# Designing a minibinder for an acetyltransferase

The target is an acetyltransferase from Gammaproteobacteria.

Target sequence: MVNSTPFGELKEKFKAHNIFFRFRTDEPRHKDTDLIRYESGRIIEPYTAFVEGSNVFTMGSFSYSCTAGLPVNTEVGRYCSIAGGLKVLGVRHPYEWLTTSSSTYDRFSLFFKQYCLDNNIEAKYYRRPTNESISGRKDGIIIDHDVWIGANVVLKSNIHIGTGAVIAANAVVTKDVPPYAIVGGNPAKLIKYRFNNVQIERLLESQWWRYAFPDIQQLDITDIERFLSEFGDKQHELAAFEPKPLIL

Starting binder: MDYRTFRLSRRNRKRRKKRIKEFLKSNGASEKIINKILKSIPSKTGWLTIRRVKGKDGIDFKLTIIKD

Predicted structure:
């Protein structure tokens, strides 16, 4: 269920869970009467920031989103950096029908309603889409851990972006992105992987994002081979970061 | 969110199958669900992510497969 709730009703919950709405200050950017949109059951970990817009969604610790363009059913992991200007493409029009015009299947547009009114036609006339490509999808955007999304990226609906991926600014992402891939362009294509396949497998097995940044930072994060060796030796001495999230 | 991503390759199939079983068992999957998931894994190279999600009867799993 999608909710629209005044910020004033939520602000103490956000504050109590260290969920922020600015990147560098804790001054609220919403009035108490401004509506926050969210889907029931979203899980927001502390030390996160929703820097733009009024949608909140599942987001893991040490992540921020600077865009208003992510829908409420989005899921974001930990350690993500999402720049501004992101857009998510809507469902496609039926190019295999006589016309691509929504006038044949969307009776809620103002111009459709007005035409019906002007011509004494009941606005209940419409043709329902018969294939899934027009009806949209249930699943939202899924962004895993340690993802960097550059400015003004366009995502197709229901894209899955793997852990460690980098999306170059202005990219148009039309397909799922593999873990640790760097992609760019329109349509976005693989530029390179951040690491070789063996290193990527070890990083994925390590689950390093389960730990808070001080534990990770004490290891050599600038040399991936050294990090993997040190983390392998030290992991049993570390406690995973398991904060109490806000569940909406 | 609990999930694991596995490299799908022609090598180490037994080790990968064992690791997938362990992840699924630790997340409450029945043997029936485990066997069903294992049968659905393609032979082609790529990446498999298994994500624990809420289902109608508690825990369910969503698979994402990205081919090379």
């Amino acid at each position: 269920m999608v909710n629209s709730t005044p910020f004033g009703e939520l602000k103490e919950k956000f504050k109590a869970h260290n969920i922020f709405f600015r990147f560098r200050t804790d001054e609220p950017r919403h009035k108490d009467t401004d509506l926050i949109r969210y889907e029931s059951g979203r899980i927001i970990e502390p030390y996160t920031a929703f820097v733009e817009g009024s949608n909140v969604f599942t987001m893991g610790s040490f992540s921020y989103s600077c865009t208003a363009g992510l829908p409420v059913n989005t899921e974001v992991g930990r350690y993500c950096s999402i720049a501004g200007g992101l857009k998510v493409l809507g469902v496609r029009h039926p190019y295999e029908w006589l016309t691509t015009s929504s006038s044949t299947y969307d009776r809620f547009s103002l111009f459709f309603k007005q035409y019906c009114l002007d011509n004494n036609i009941e606005a209940k006339y419409y043709r329902r889409p018969t294939n899934e490509s027009i009806s949209g999808r249930k699943d939202g955007i899924i962004i895993d851990h340690d993802v960097w999304i550059g400015a003004n990226v366009v995502l197709k609906s229901n894209i899955h972006i793997g852990t460690g991926a980098v999306i170059a600014a202005n990219a148009v992402v039309t397909k799922d992105v593999p873990p640790y891939a760097i992609v760019g362009g329109n349509p976005a294509k693989l530029i390179k992987y951040r690491f070789n396949n063996v290193q990527i497998e070890r990083l994925l097995e390590s689950q390093w994002w389960r730990y808070a940044f001080p534990d990770i930072q004490q290891l050599d994060i600038t040399d991936i081979e050294r990090f993997l060796s040190e983390f392998g030796d030290k992991q049993h001495e570390l406690a995973a970061f398991e904060p109490k999230p806000l569940i909406l | 969110m609990d999930y694991r991503t596995f490299r799908l390759s022609r090598r180490n199939r037994k080790r990968r199958k064992k690791r997938i079983k362990e992840f699924l068992k630790s997340n409450g999957a029945s043997e029936k669900i485990i066997n069903k998931i294992l049968k659905s894994i393609p032979s082609k190279t790529g990446w498999l992510t298994i994500r624990r999600v809420k289902g109608k009867d508690g825990i369910d799993f969503k698979l994402t497969i990205i081919k090379d």

Every structure and binding effect described here is predicted by computation, not measured.

## Round 1

Q: In the binder's strands, Thr5 touches target Leu204, and Trp47 touches target Pro179, Ile200 and Leu204. True or false: changing Thr5 to Leu and Trp47 to Tyr would favor binding.

A: False; predicted binding falls sharply. The variant has no reliable docked position, so contacts cannot show which change is responsible.

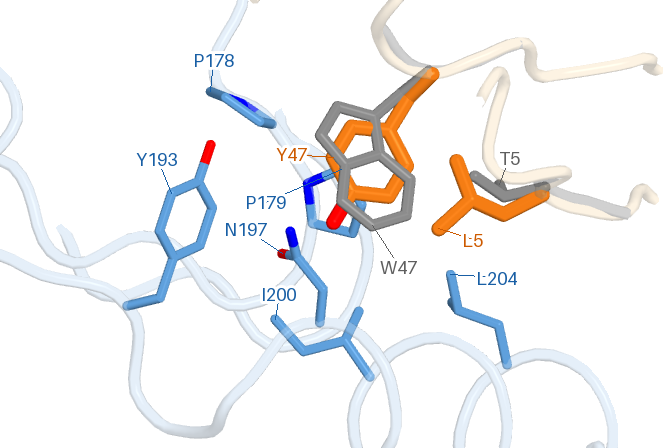
Thr5 to Leu and Trp47 to Tyr, overlaid on the parent's pose near target Ile200 and Leu204, with old side chains gray, new ones orange and target residues blue. These views use one predicted model apiece and draw its polar contacts as dashes; the description keeps to bonds found in a majority of the models.

## Round 2

Q: Helical Arg19 forms a salt bridge with target Glu205, while third-strand Ile66 meets target Asp176 and Pro178. How do Arg19 to Gln and Ile66 to Ser look for binding?

A: Poor; modelled binding deteriorates. Gln19 only grazes Glu205, and Ser66 keeps just Pro178. Lost charge pairing and reduced packing may both contribute.

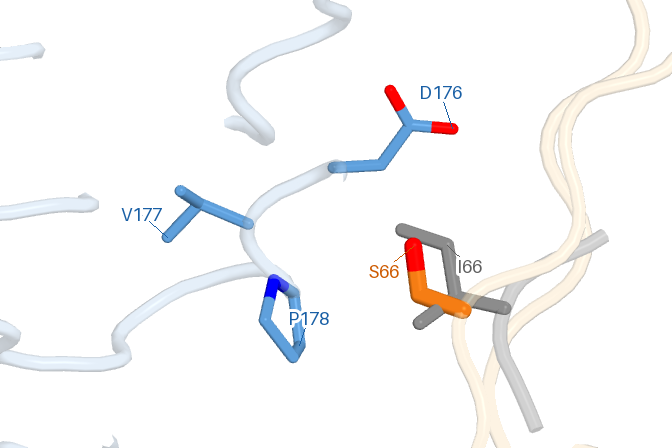
Ile66 to Ser beside target Asp176 and Pro178.

## Round 3

Q: Helical Arg16 has no lasting target contact, and Trp47 lies against target Pro179, Ile200 and Leu204. If we introduce Arg16 to Gln and Trp47 to Tyr, should the binder improve?

A: Yes, improvement is expected, and this becomes the parent sequence. Gln16 hydrogen-bonds to target Glu201 and Glu205, and binder Asn12 and Arg15 also engage Glu201. Tyr47 keeps the hydrophobic contacts and adds target Pro178. Either change could help; tyrosine's success here casts suspicion on Leu5 in round 1.

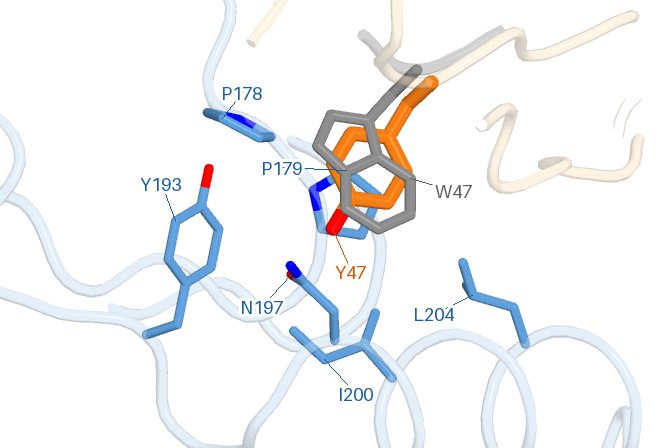
Trp47 to Tyr among target Pro178, Pro179, Ile200 and Leu204.

## Round 4

Q: Third-strand Lys62 forms a salt bridge with target Asp139. Would you expect Lys62 to Arg to destabilise the complex?

A: No, predicted stability stays about the same, and the parent is kept. Arg62 preserves the bridge and touches target Ile142, which binder Arg51 releases, perhaps an even trade.

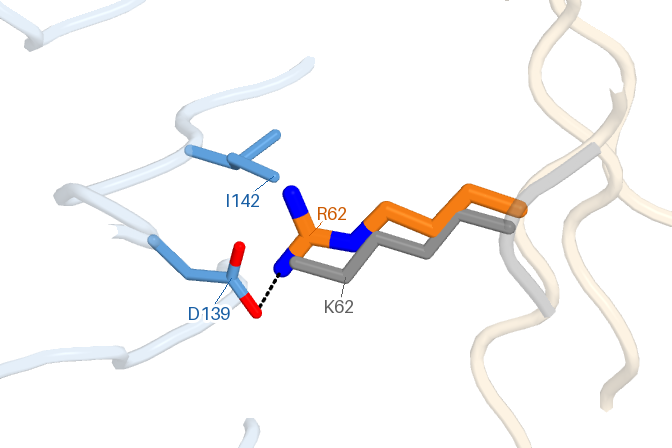
Lys62 to Arg beside target Asp139 and Ile142.

## Round 5

Q: First-strand Tyr3 touches target Asp144 and hydrogen-bonds to target His145; Gln16 bonds to target Glu201 and Glu205. True or false: Tyr3 to Trp with Gln16 to Asn would favor binding.

A: False; binding is predicted to weaken. Trp3 adds target Gly77 and bonds to Asp144 instead, while binder Arg51 loses its bridge to Asp144. Asn16 is probably too short to hold the glutamates.

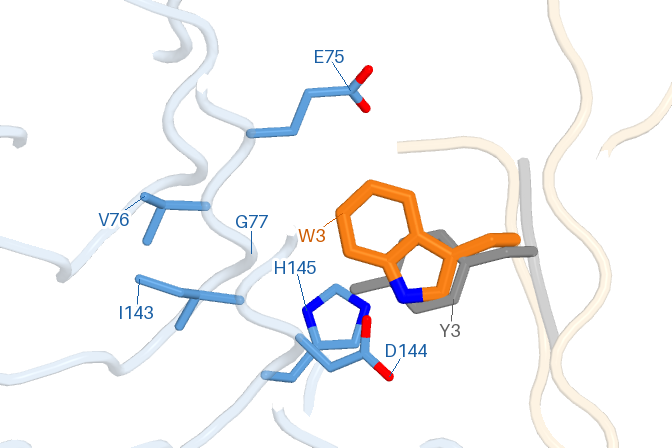
Tyr3 to Trp near target Gly77, Asp144 and His145.

## Round 6

Q: First-strand Arg4 rests against target Gln207. How does Arg4 to Met look for binding?

A: Very poor; computed binding drops steeply. Met4 scarcely reaches Gln207, and the binder shifts. Arginine's polar tip may help position it, though this modest contact hardly explains such a loss.

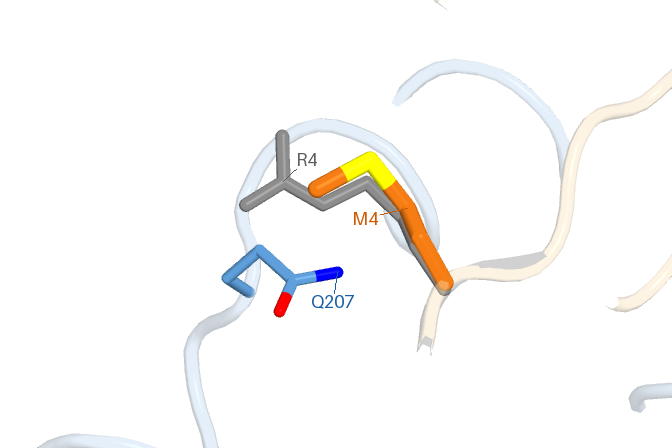
Arg4 to Met beside target Gln207.

## Round 7

Q: Arg19 still pairs with target Glu205. If we introduce Arg19 to Tyr, should the binder improve?

A: No, expect a decline. Tyr19 touches Glu205 but cannot form a salt bridge, suggesting that positive charge matters here.

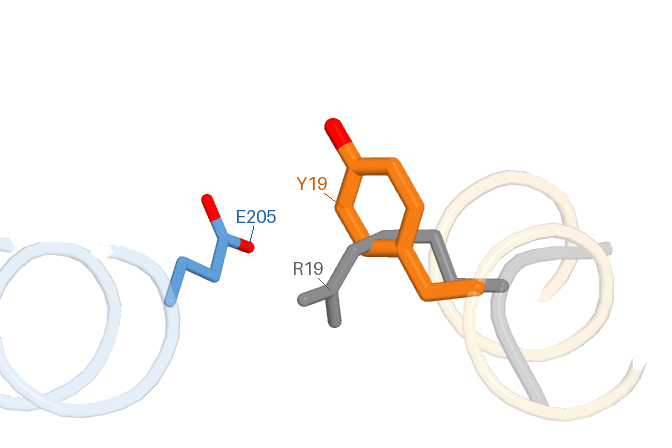
Arg19 to Tyr beside target Glu205.

## Round 8

Q: Lys62 pairs with target Asp139, and Ile66 touches target Asp176 and Pro178. Would you expect Lys62 to Arg with Ile66 to Trp to destabilise the complex?

A: No, the model predicts stabilisation, and both changes enter the parent sequence. Arg62 keeps the bridge. Trp66 spreads across target His160, Gly162 and the loop from Asp176 to Pro179, hydrogen-bonding to the Val177 backbone. Since Arg62 alone makes little difference, the broad indole ring probably supplies the gain.

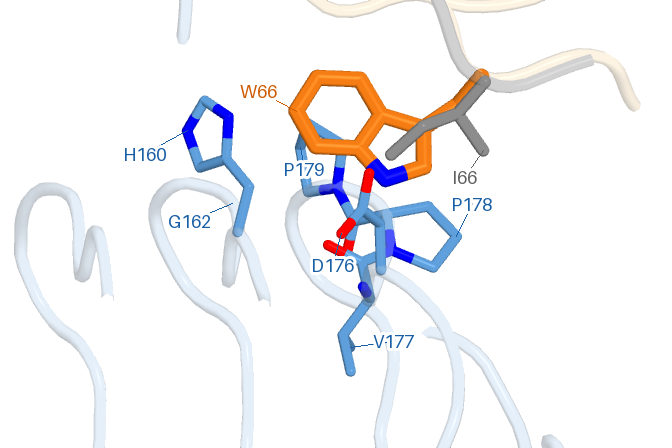
Ile66 to Trp against target His160, Gly162 and Asp176 through Pro179.

## Round 9

Q: Arg4 touches target Gln207, and second-strand Arg51 bridges target Glu75 and Asp144. True or false: Arg4 to Tyr with Arg51 to Tyr would favor binding.

A: False; modelled binding worsens. Tyr4 keeps Gln207, and Tyr51 touches target Ile142 and hydrogen-bonds to Asp144 and target His160. These contacts may not repay the lost salt bridges, and Trp66 also loses its backbone bond.

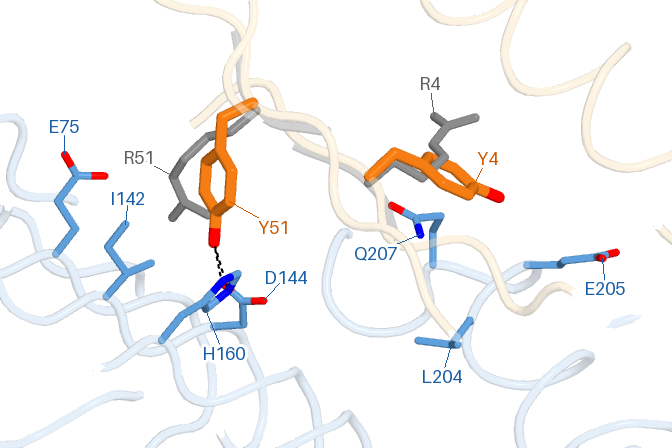
Arg4 to Tyr and Arg51 to Tyr, with target Glu75, Asp144, His160 and Gln207.

## Round 10

Q: Second-strand Thr49 sits against target His160. How does Thr49 to Asn look for binding?

A: Promising; predicted binding improves, so Asn49 joins the parent sequence. It still touches His160, leaving the gain unexplained locally. Binder Arg7 now reaches target Asn197 and Arg51 reaches target Ile142, so the interface may settle more snugly.

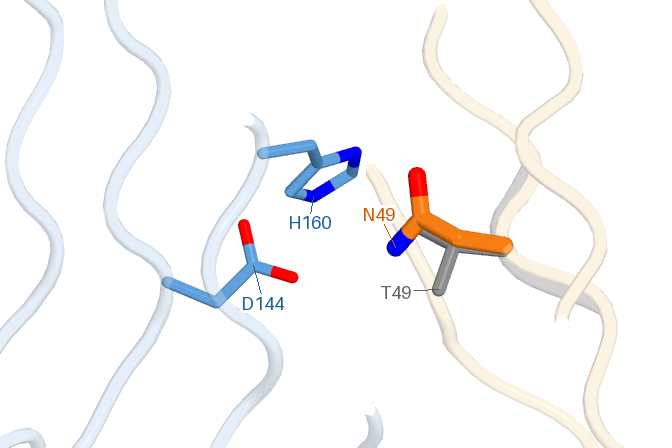
Thr49 to Asn near target Asp144 and His160.

## Round 11

Q: First-strand Arg7 touches target Asn197 and Glu201, while Arg19 now simply rests on target Glu205. If we introduce Arg7 to Gln and Arg19 to Asp, should the binder improve?

A: No, a decline is expected. Gln7 bonds to the Glu201 backbone but loses Asn197. Asp19 disengages, and binder Asn12 and Gln16 lose their glutamate bonds. Making the binder more negative probably suits this acidic helix poorly.

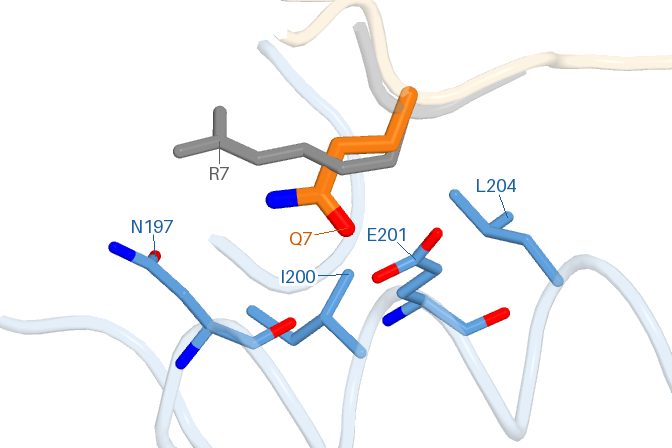
Arg7 to Gln near target Asn197 and Glu201.

## Round 12

Q: Tyr3 contacts target Asp144 and His145; Arg62 contacts target Asp139 and Ile142. Would you expect Tyr3 to Leu with Arg62 to Asp to destabilise the complex?

A: Yes, it is predicted to be less stable. Leu3 has no hydrogen-bonding side chain and keeps only Asp144. Asp62 loses steady contact, plausibly repelled by Asp139.

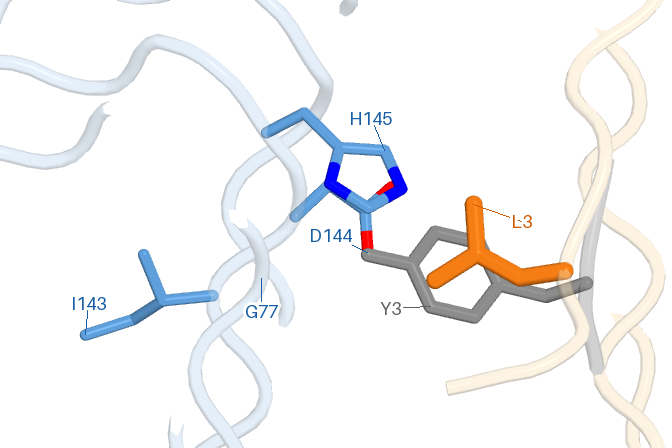
Tyr3 to Leu near target Asp144 and His145.

## Round 13

Q: Arg19 touches target Glu205; Arg51 bridges target Glu75 and Asp144 and touches target Ile142. True or false: Arg19 to Thr with Arg51 to Lys would favor binding.

A: False; computed binding weakens. Thr19 loses contact, and Lys51 retains only Glu75. Arginine's length and broad charged tip may matter at both sites.

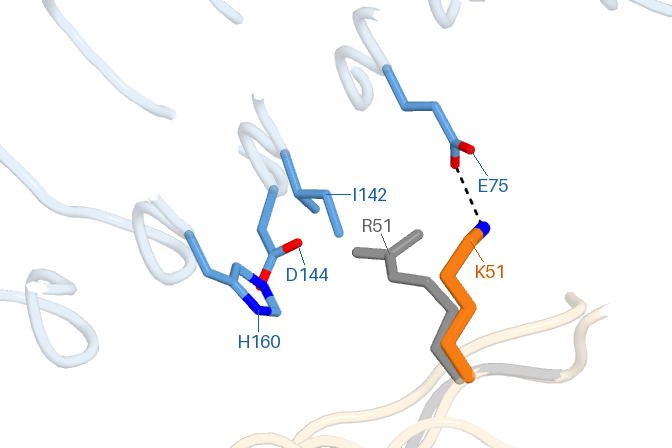
Arg51 to Lys among target Glu75, Ile142 and Asp144.

## Round 14

Q: Arg62 pairs with target Asp139, and Trp66 covers target His160, Gly162 and the Asp176 loop. How do Arg62 to Lys and Trp66 to Val look for binding?

A: Very poor; predicted binding deteriorates greatly. Lys62 loses the bridge and merely brushes target Ile142, while Val66 reaches only target Pro178. Given round 4, losing tryptophan's packing and backbone bond is the likelier cause.

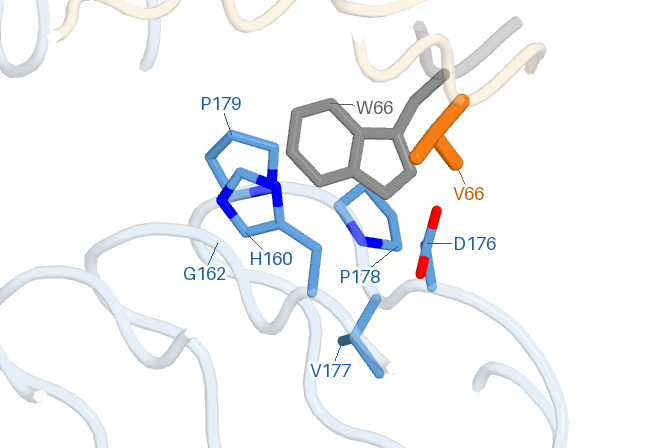
Trp66 to Val near target His160, Val177 and Pro178.

## Round 15

Q: Tyr47 touches target Pro179, Ile200 and Leu204, and Arg62 pairs with target Asp139. If we introduce Tyr47 to Trp and Arg62 to Lys, should the binder improve?

A: No, expect a large decline. Both replacements keep these partners, although binder Arg7 loses target Asn197, so contacts explain little. Trp47 might crowd the patch now shared with Trp66, but its effect is not isolated.

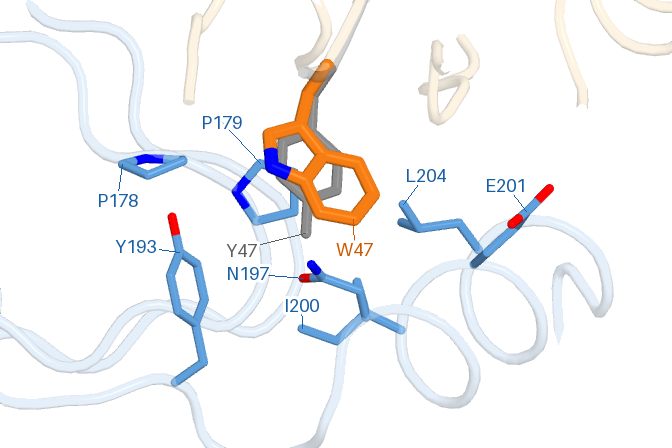
Tyr47 to Trp among target Pro179, Ile200 and Leu204.

## Round 16

Q: Asn49 touches target His160, and Arg62 touches target Asp139 and Ile142. Would you expect Asn49 to Asp with Arg62 to Lys to destabilise the complex?

A: Yes, the model predicts destabilisation. Lys62 bridges Asp139 but loses Ile142. Asp49 keeps His160 but brings negative charge close to target Asp144, a likely source of repulsion.

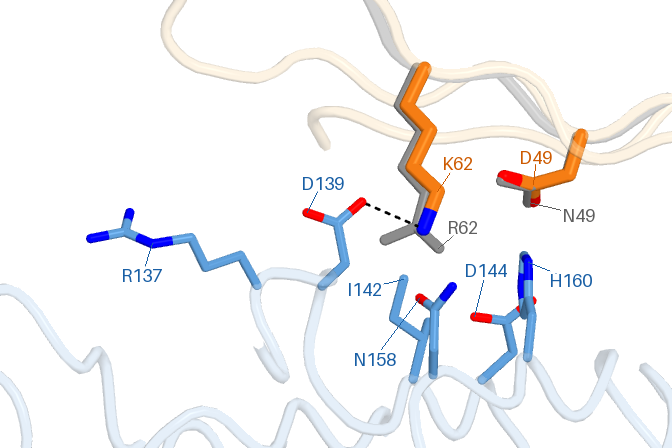
Asn49 to Asp and Arg62 to Lys near target Asp139, Asp144 and His160.

## Round 17

Q: Gln16 hydrogen-bonds to target Glu201 and Glu205, and Asn49 touches target His160. True or false: Gln16 to Ala with Asn49 to Ile would favor binding.

A: False; predicted binding is far weaker. Ala16 cannot make those bonds. Ile49 still meets His160, but Trp66 loses target Gly162 and its backbone bond. Both sites may prefer polar amides.

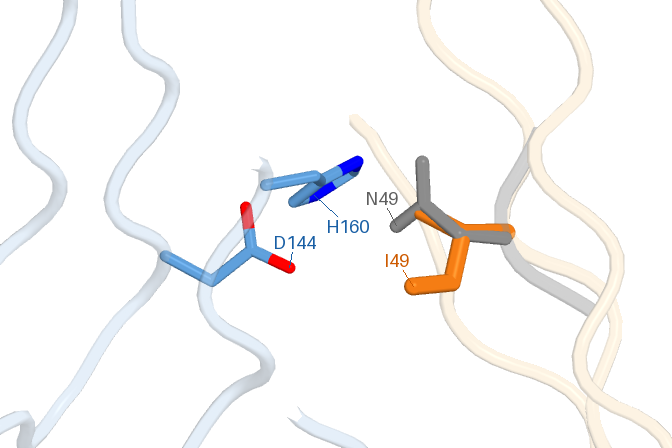
Asn49 to Ile near target Asp144 and His160.

## What the predictions favor

The best design comes from round 10 and carries Gln16, Tyr47, Asn49, Arg62 and Trp66. It is predicted to bind far better than the start, with a confidently modelled interface.

Final binder: MDYRTFRLSRRNRKRQKKRIKEFLKSNGASEKIINKILKSIPSKTGYLNIRRVKGKDGIDFRLTIWKD

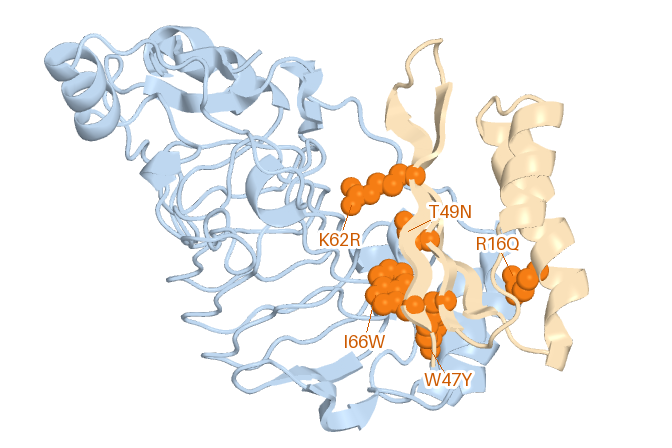
The final complex, with the target pale blue, the binder pale orange and changed side chains as orange spheres.

The predictions favor aromatic packing around target Pro178 and Pro179: tryptophan at binder position 66, which also bonds to the target backbone, and tyrosine at 47, extending to target Ile200 and Leu204.

The target's acidic residues call for positive or hydrogen-bonding partners. Binder Arg7, Arg11, Asn12, Arg15, Gln16 and Arg19 line the helix bearing target Glu201 and Glu205. Arg51 spans target Glu75 and Asp144, and arginine or possibly lysine at 62 meets target Asp139. Neutral, polar Asn49 suits target His160. On the first strand, the predictions favor keeping Tyr3, Arg4 and probably Thr5.

They disfavor aspartate at 19, 49 or 62, short side chains at 16 or 66, and replacing Arg4 or Arg19, although many of these preferences are inferred from paired changes.